# Shaping a minibinder against RuvC

RuvC is a bacterial nuclease that resolves Holliday junctions, the four-way DNA intermediates of recombination. The site considered here is a helical stretch of the protein, together with the loop leading into it and a nearby strand.

Target sequence: MISIGIDVGKSGGIAVIDSITNKSTPITTAKCPDTVKDMSKLIEWAKWDCRKTLCVIEKVHSMPKQGVKSMFTFGKNYGQWLGILTAFEVPYIEVMPKKWMQYYGAMPKDKKERKTHLKHLAQSLYPSIDVTLYTADAILMAHYCRHELNV

Starting binder, 90 residues with three helices: NRKKQQKKAMKQLMMYMGSMSDEDYAKVFELLDENEDELNEKMEEFWKSKKEDDDDDDDDDDDDDDAVLAGFFYLLFYLLILRIFVEQKQ

Modelled complex:
């Protein structure tokens, strides 16, 4: 099964876990690509060869306190991912951050400490790759999809 | 049933926003720039009215999802009206 994790936003990312192919690096990660074309190529690549695929995408979870420009840019990115997933017929589940984070146990309350904690956790789970703050949440969502939602 | 159809319609609208061409995106962003202060005030008023109706709705994932999607819907609807108005003037 191919498990996909998507962290929405320009500063978000994507992770693809291939649990079928015997690779030295079973996970592919990237910061959100700059273009919808490159976003589409990642999903097309992940779905190719009719392999069973499931995506976890982070559910929109808070009232925006950001300005309308940031709100529009975020919404566009979210819509791009949903449109791509739908067009390639990739089943997806929207998951609140609280839910997928609970899978990994207690979390620091401070936002900066939590982001660092999540990065270290993702890095410990996938020591063969270079985990960044852009990709950590996507990695943890993909891992959650692979191990908790393993359908 | 009505709530479920509303969520589907809002998500379809989000996907339309995602399918926007670079040229159309630039036009919309120009409208955002020209009207940023007014739009920010409108969005703040919208969020305030939602808080007064659904005050203390914490820990309910479905309600949080609905409020955020409604906010995006309101912004897109207002931008659509502005876009039509500007194009008629040209």
């Amino acid at each position: 099964m191919i498990s996909i994790g998507i962290d929405v936003g320009k500063s978000g990312g994507i992770a693809v876990i291939d649990s079928i192919t015997n690779k030295s690096t079973p996970i592919t990660t990237a910061k959100c690509p700059d273009t919808v074309k490159d976003m589409s190529k990642l999903i097309e690549w992940a779905k190719w060869d009719c392999r069973k695929t499931l995506c976890v995408i982070e559910k929109v979870h808070s009232m925006p306190k950001q300005g309308v420009k940031s709100m529009f840019t975020f919404g566009k990115n979210y819509g791009q991912w949903l449109g791509i997933l739908t067009a390639f017929e990739v089943p997806y589940i929207e998951v609140m951050p609280k839910k997928w984070m609970q899978y990994y146990g207690a979390m620091p309350k401070d936002k900066k400490e939590r982001k660092t904690h999540l990065k270290h956790l993702a890095q410990s789970l996938y020591p063969s790759i270079d985990v960044t703050l852009y990709t950590a949440d996507a990695i943890l969502m993909a891992h959650y999809c692979r191990h908790e939602l393993n359908v | 049933n009505r709530k479920k159809q509303q969520k589907k319609a809002m998500k379809q609208l989000m996907m339309y926003m995602g399918s926007m061409s670079d040229e159309d995106y630039a036009k919309v962003f120009e409208l955002l720039d020209e009207n940023e202060d007014e739009l920010n005030e409108k969005m703040e008023e919208f969020w305030k009215s939602k808080k007064e109706d659904d005050d203390d709705d914490d820990d309910d994932d479905d309600d949080d999802d609905d409020a955020v999607l409604a906010g995006f819907f309101y912004l897109l609807f207002y931008l659509l009206i502005l876009r039509i108005f500007v194009e008629q003037k040209q």

All structures and effects on binding here come from computer prediction, not measurement. Each mutant is built on the best design so far, called the reference, and compared with it.

## Around target V68 and G75

M14F replaces a methionine in binder helix 1 that rests against target G75 and Y78. Think of it as a large predicted upgrade to binding. The phenylalanine keeps those partners and reaches target V60, while binder D64 gains hydrogen bonds to the side chain and backbone of target S62. Glycine leaves room on a helix surface, which a broad ring probably fills well. This mutant becomes the reference.

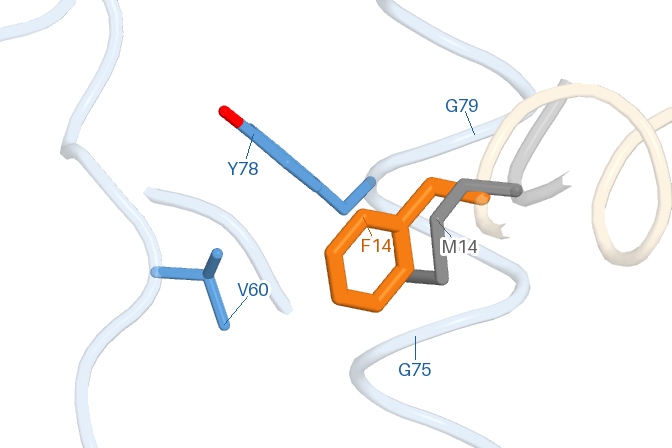
M14F is shown with target V60, G75, Y78 and G79, with the old side chain gray, the new one orange and target residues blue. These views use one predicted model apiece and draw its polar contacts as dashes; the text counts only contacts that most of the models share.

L39M/N40K alters two helix 2 residues at target V68: L39 packs against it, and N40 hydrogen-bonds to its backbone. Compared with the reference, predicted binding is far worse. M39 still packs, but K40 only grazes the valine, and binder E36 loses its salt bridge to target K69. The missing backbone bond is a plausible cause, though neither replacement is tested alone.

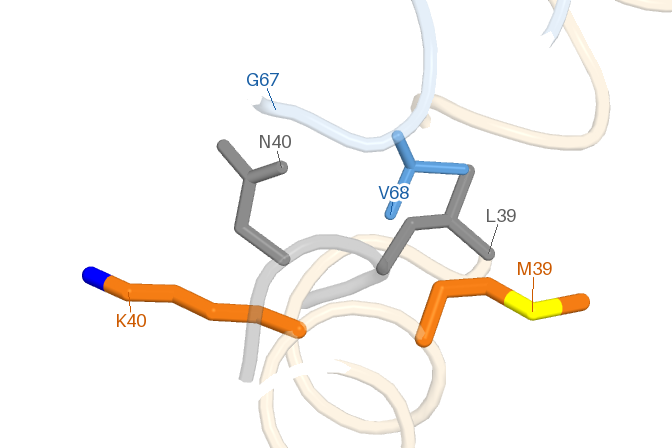
L39M/N40K is shown with target G67 and V68.

K11D reverses the charge of a helix 1 lysine that hydrogen-bonds to target Y92. The computed verdict is detrimental. D11 touches target L82 but lies near the similarly charged target E94, which binder K7 now pairs with. Binder D64 also loses its bond to the target S62 backbone, so charge repulsion may not be the whole explanation.

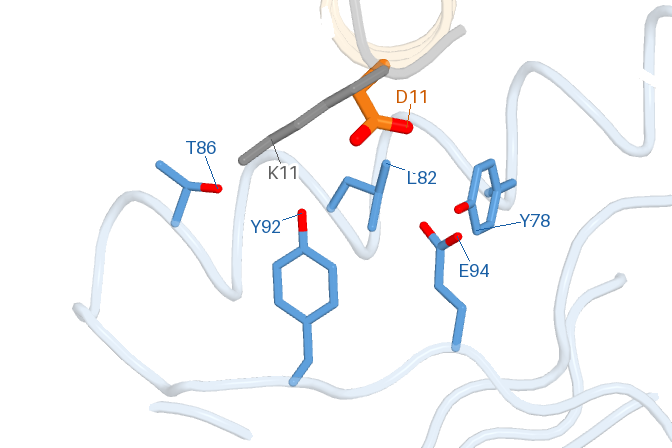
K11D is shown with target Y78, L82, T86, Y92 and E94.

In M15L/L31V/F72Y, binder M15 only brushes the target around L82, L31 has no steady contact, and binder F72 packs on target M63, M71 and G75. The modelled hold on the target tightens. L15 settles on target L82, V31 stays uninvolved, and Y72 adds hydrogen bonds to the backbones of target M71 and G75. Adding a hydroxyl while keeping the ring may help, but the credit cannot be divided. All three replacements enter the reference.

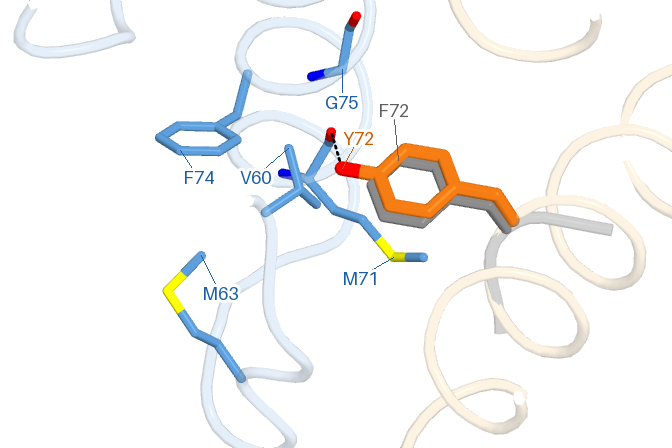
F72Y is shown with target V60, M63, M71, F74 and G75.

## Helix 1 and the target's K59 to S62 loop

K4E/G18A/V68L changes binder K4, which has no steady contact, G18, which skims target K76, G79 and Q80, and V68, which packs on target V60, H61 and S62. This binder is predicted to underperform the reference. A18 packs on target G79 and Q80, but L68 loses target S62, and binder D64 loses its bond to that backbone. Leucine may be too long for this loop.

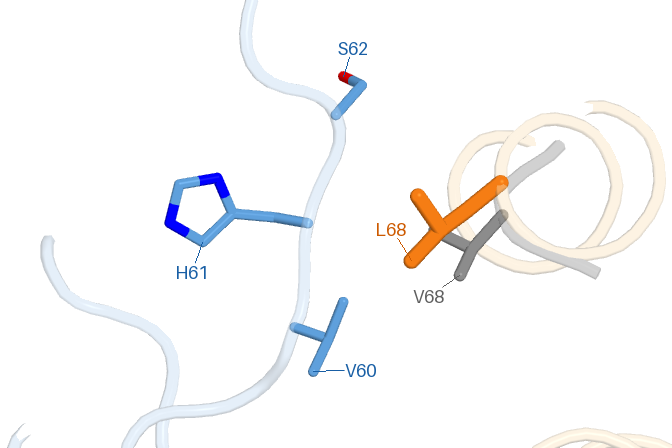
V68L is shown with target V60, H61 and S62.

K11D/D65I replaces binder K11, now only lightly touching target L82, T86 and Y92, and D65, which forms a salt bridge with target K59. The complex is expected to form less readily. D11 sits near target E94, I65 finds no steady partner, and binder D64 releases target S62. The salt bridge may have helped position helix 3 against the loop.

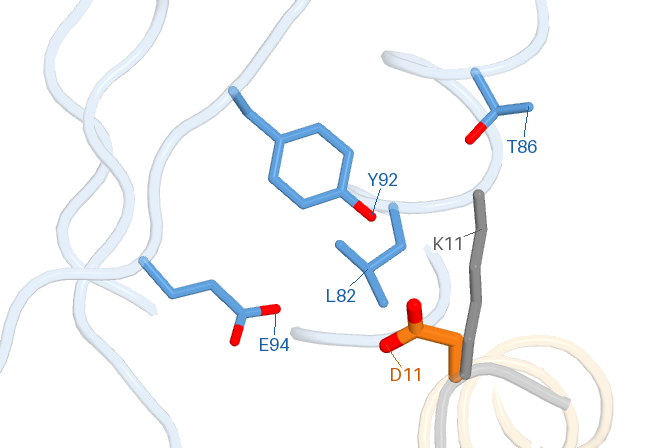
K11D is shown with target L82, T86, Y92 and E94.

K7S removes a binder lysine that lies near the similarly charged target K59. Count it as a predicted downgrade. S7 makes no steady contact, and binder D64 again loses its backbone bond to target S62. Relieving repulsion would normally help, and the local contacts do not explain this result.

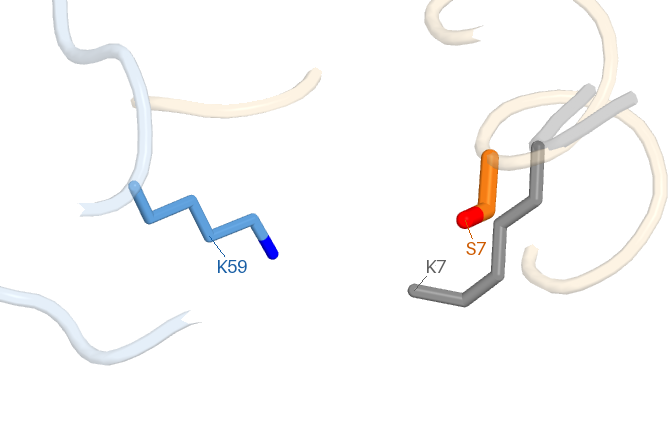
K7S is shown with target K59.

F14L/Y25Q removes two binder rings, F14 from target V60, G75 and Y78, and Y25 from target F72 and K76. Its binding is computed to be far worse than that of the reference. L14 touches target L82 but misses V60, while Q25 hydrogen-bonds to target K76 but leaves F72. Both give up hydrophobic contact, so either could be responsible.

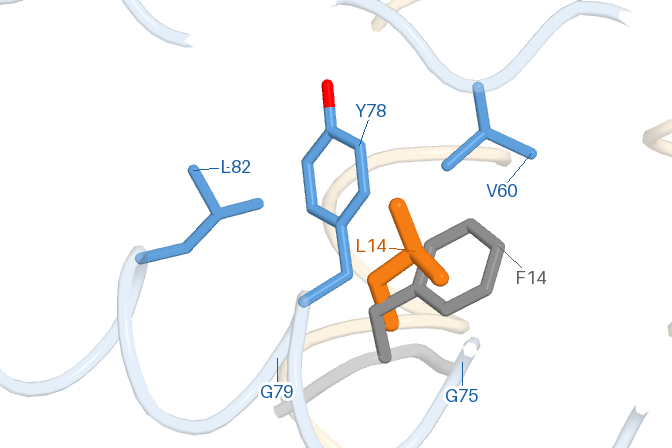
F14L is shown with target V60, G75, Y78, G79 and L82.

K11D alone is now tried on the current reference, where K11 lightly touches target L82, T86 and Y92. The predicted effect is inconsequential. D11 packs on target L82 and remains near E94, while binder K7 pairs with target E94 and binder D61 with target K59. Those salt bridges may offset the repulsion, and this time there is no bond to target Y92 to lose. The reference stands.

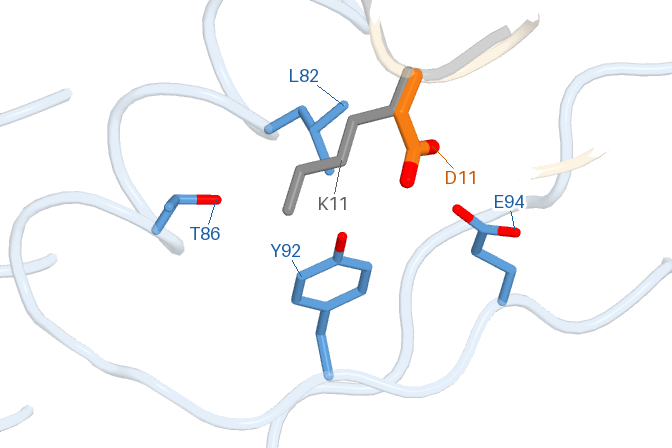
K11D is shown with target L82, T86, Y92 and E94.

## Helix 2 and the face around target F72

E45A/W47F changes binder E45, which has no steady contact, and W47, which packs on target S62 and P64. The modelled grip loosens. A45 remains uninvolved, and F47 touches target M63 in place of the former partners. The smaller ring probably covers the loop less well.

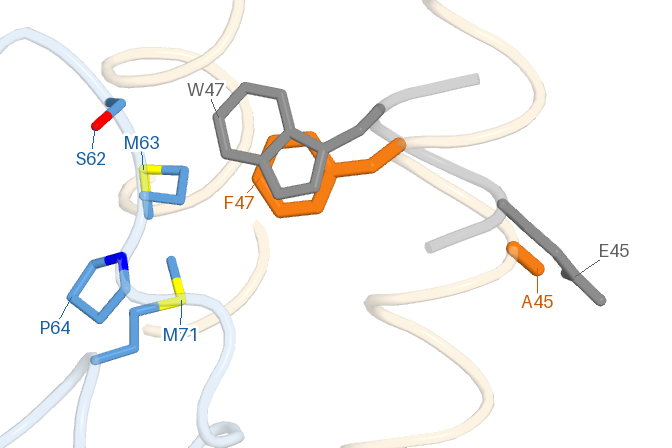
E45A/W47F is shown with target S62, M63, P64 and M71.

Y25L/D59Q replaces the binder tyrosine on target F72 and K76, along with a loop aspartate lacking steady contact. This binder is predicted to outbind the reference. L25 keeps both partners and Q59 gains none. Binder F29 shifts from target K69 to F72, although it also reached F72 in poorer mutants. Position 25 apparently needs no ring, and leucine preserves the nonpolar contact that glutamine lost. Both replacements are carried forward, their separate effects unknown.

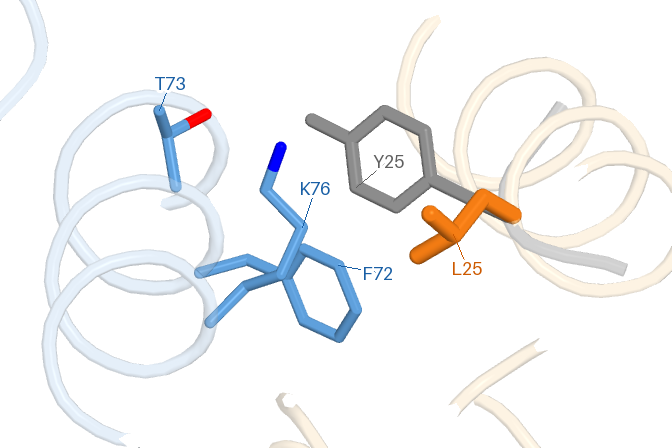
Y25L is shown with target F72, T73 and K76.

K11D/G18A/E52K alters binder K11 and G18, both in light contact with the target, and E52, which has no steady partner. The complex is expected to form about as readily as before, so the reference stays. D11 packs on target L82 near E94, A18 meets target G79 and Q80, and K52 finds nothing. Binder L75 leaves target F72, so gains and losses may cancel.

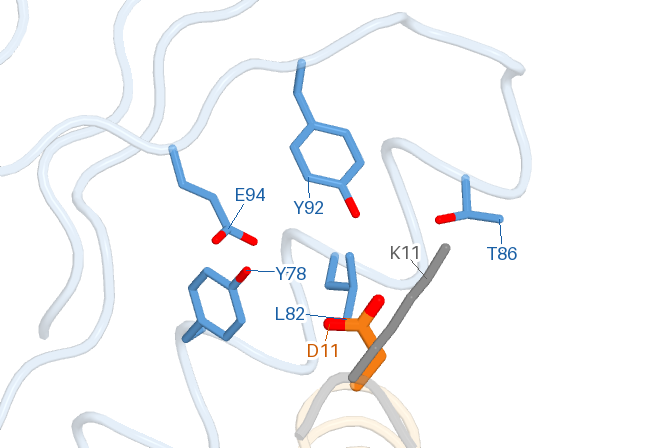
K11D is shown with target Y78, L82, T86, Y92 and E94.

E36L/L76Q replaces binder E36, which lies against target K69, and L76, which packs on target F72. Think of this pair as a large predicted downgrade. No reliable pose emerges, so new contacts cannot be read. Removing an acid beside a lysine and putting a polar group against an aromatic ring could each be costly.

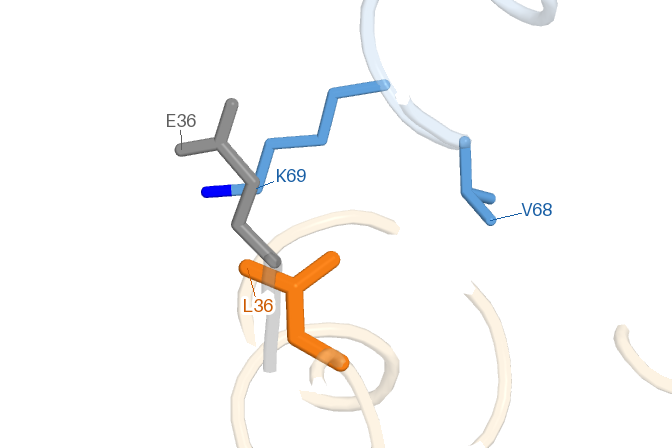
E36L is shown with target V68 and K69.

G18A/E41K/L79I changes the lightly touching binder G18, the uninvolved E41, and L79, which packs on target F72. Predicted binding is worse than for the reference. A18 again meets target G79 and Q80, K41 has no steady partner, and I79 loses target F72. Isoleucine branches closer to the backbone than leucine and may reach the ring poorly.

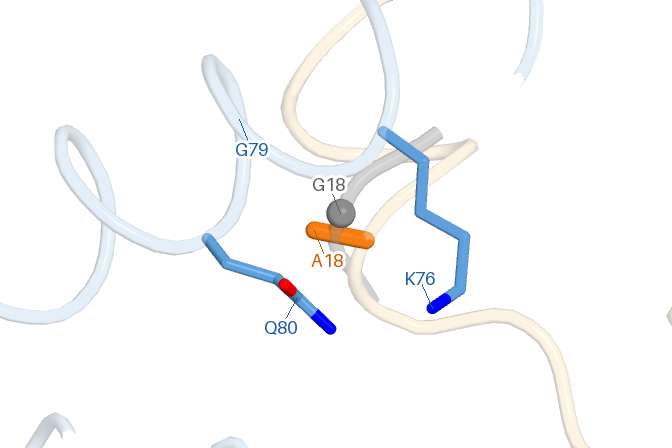
G18A is shown with target K76, G79 and Q80.

## The acidic start of helix 3

K11D/D65I returns on the updated reference, replacing the lightly touching binder K11 and the D65 that pairs with target K59. The computed verdict is detrimental. D11 is near target E94, and I65 packs on target K59 but cannot complement its charge. Since K11D can be tolerated, suspicion falls mainly on the lost salt bridge.

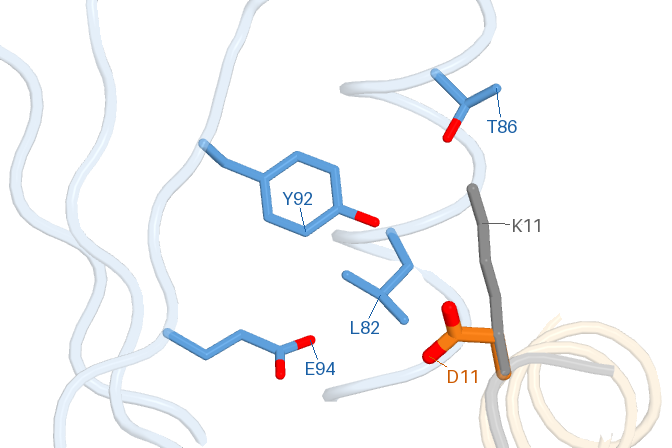
K11D is shown with target L82, T86, Y92 and E94.

K11D/V68L combines the same charge reversal with a replacement of the binder valine on target V60, H61 and S62. The predicted hold is looser. D11 again neighbours target E94, L68 has no steady contact, and binder D64 lets go of target H61 and S62. Both mutants containing L68 disturb this area, suggesting that it favors a compact side chain.

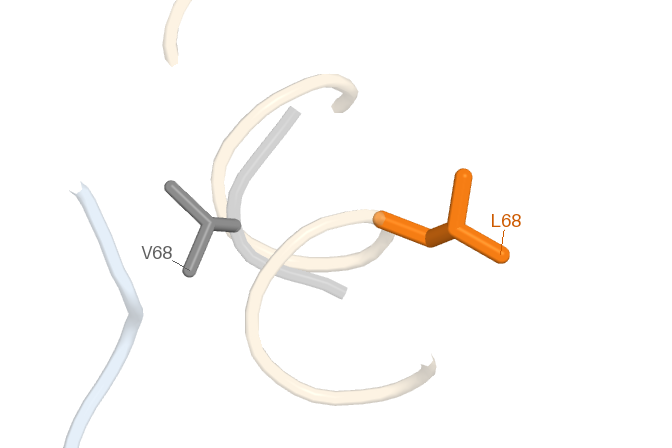
V68L is shown with the old binder laid onto the new pose and no target residue close enough to draw.

D66M replaces a helix 3 aspartate with no steady target contact. The mutant is predicted to underperform the reference. The pose shifts, and M66 only grazes target K59. Binder K11 pairs with target E94 and binder L69 reaches target V60 and H61, but binder M43 leaves target M71 and D64 loses its backbone bond to target S62. A residue outside the interface may still influence how its helix sits.

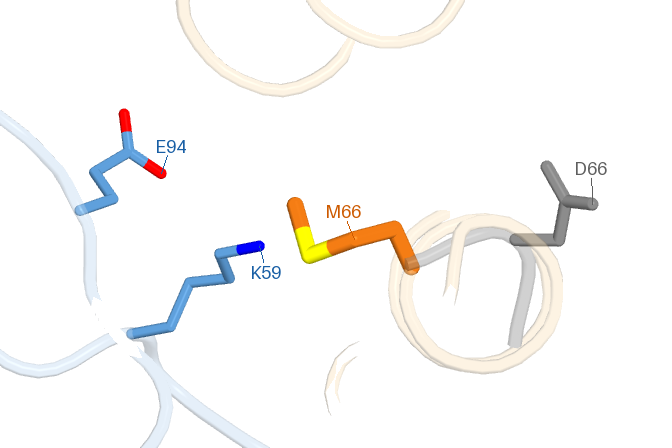
D66M is shown with target K59 and E94, with the old binder laid onto the new pose.

D65I/L79I replaces the binder's salt bridge partner for target K59 and a leucine on target F72. The complex is expected to form less readily. I65 packs on target K59, I79 barely reaches target F72, and binder D64 loses its bond to the target S62 side chain. This fits the earlier mutants at both positions without separating their effects.

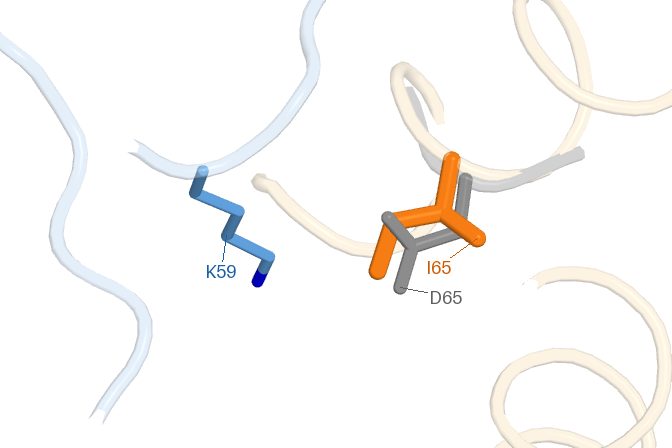
D65I is shown with target K59.

## What the target wants

The best design is the reference established by Y25L/D59Q, which also carries M14F and M15L/L31V/F72Y. It has a confidently modelled interface and far better predicted binding than the start.

Final binder: NRKKQQKKAMKQLFLYMGSMSDEDLAKVFEVLDENEDELNEKMEEFWKSKKEDDDDDDQDDDDDDDAVLAGYFYLLFYLLILRIFVEQKQ

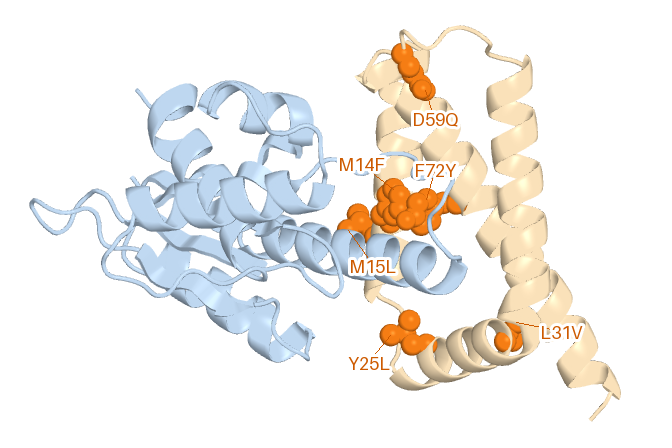
The whole final complex is shown with the target pale blue, the binder pale orange and the side chains that differ from the start as orange spheres.

The predictions favor an aromatic ring at binder position 14, spanning target V60, G75 and Y78. This is the only gain traced to a single replacement. They also favor a nonpolar shell around target F72, supplied by binder M17, L25, V28, F29, L32, L75, L76 and L79. Binder L15 covers target L82, and Y72 combines packing with backbone hydrogen bonds at target M71 and G75.

At the target loop, the preferred binder has a compact V68, a large W47, D64 bonded to target S62, and D65 paired with target K59. Along helix 2, it keeps N40 on the target V68 backbone and the acids D33 and E36 beside target K69.

The predictions discourage polar replacements around target F72, isoleucine at binder 65 or 79, and leucine at binder 68, though this evidence comes from combined replacements. K7S and D66M each weaken predicted binding alone, and K11D is neutral at best. Throughout, a new contact is worth little if existing ones are lost, especially the hydrogen bonds from binder D64 to target S62.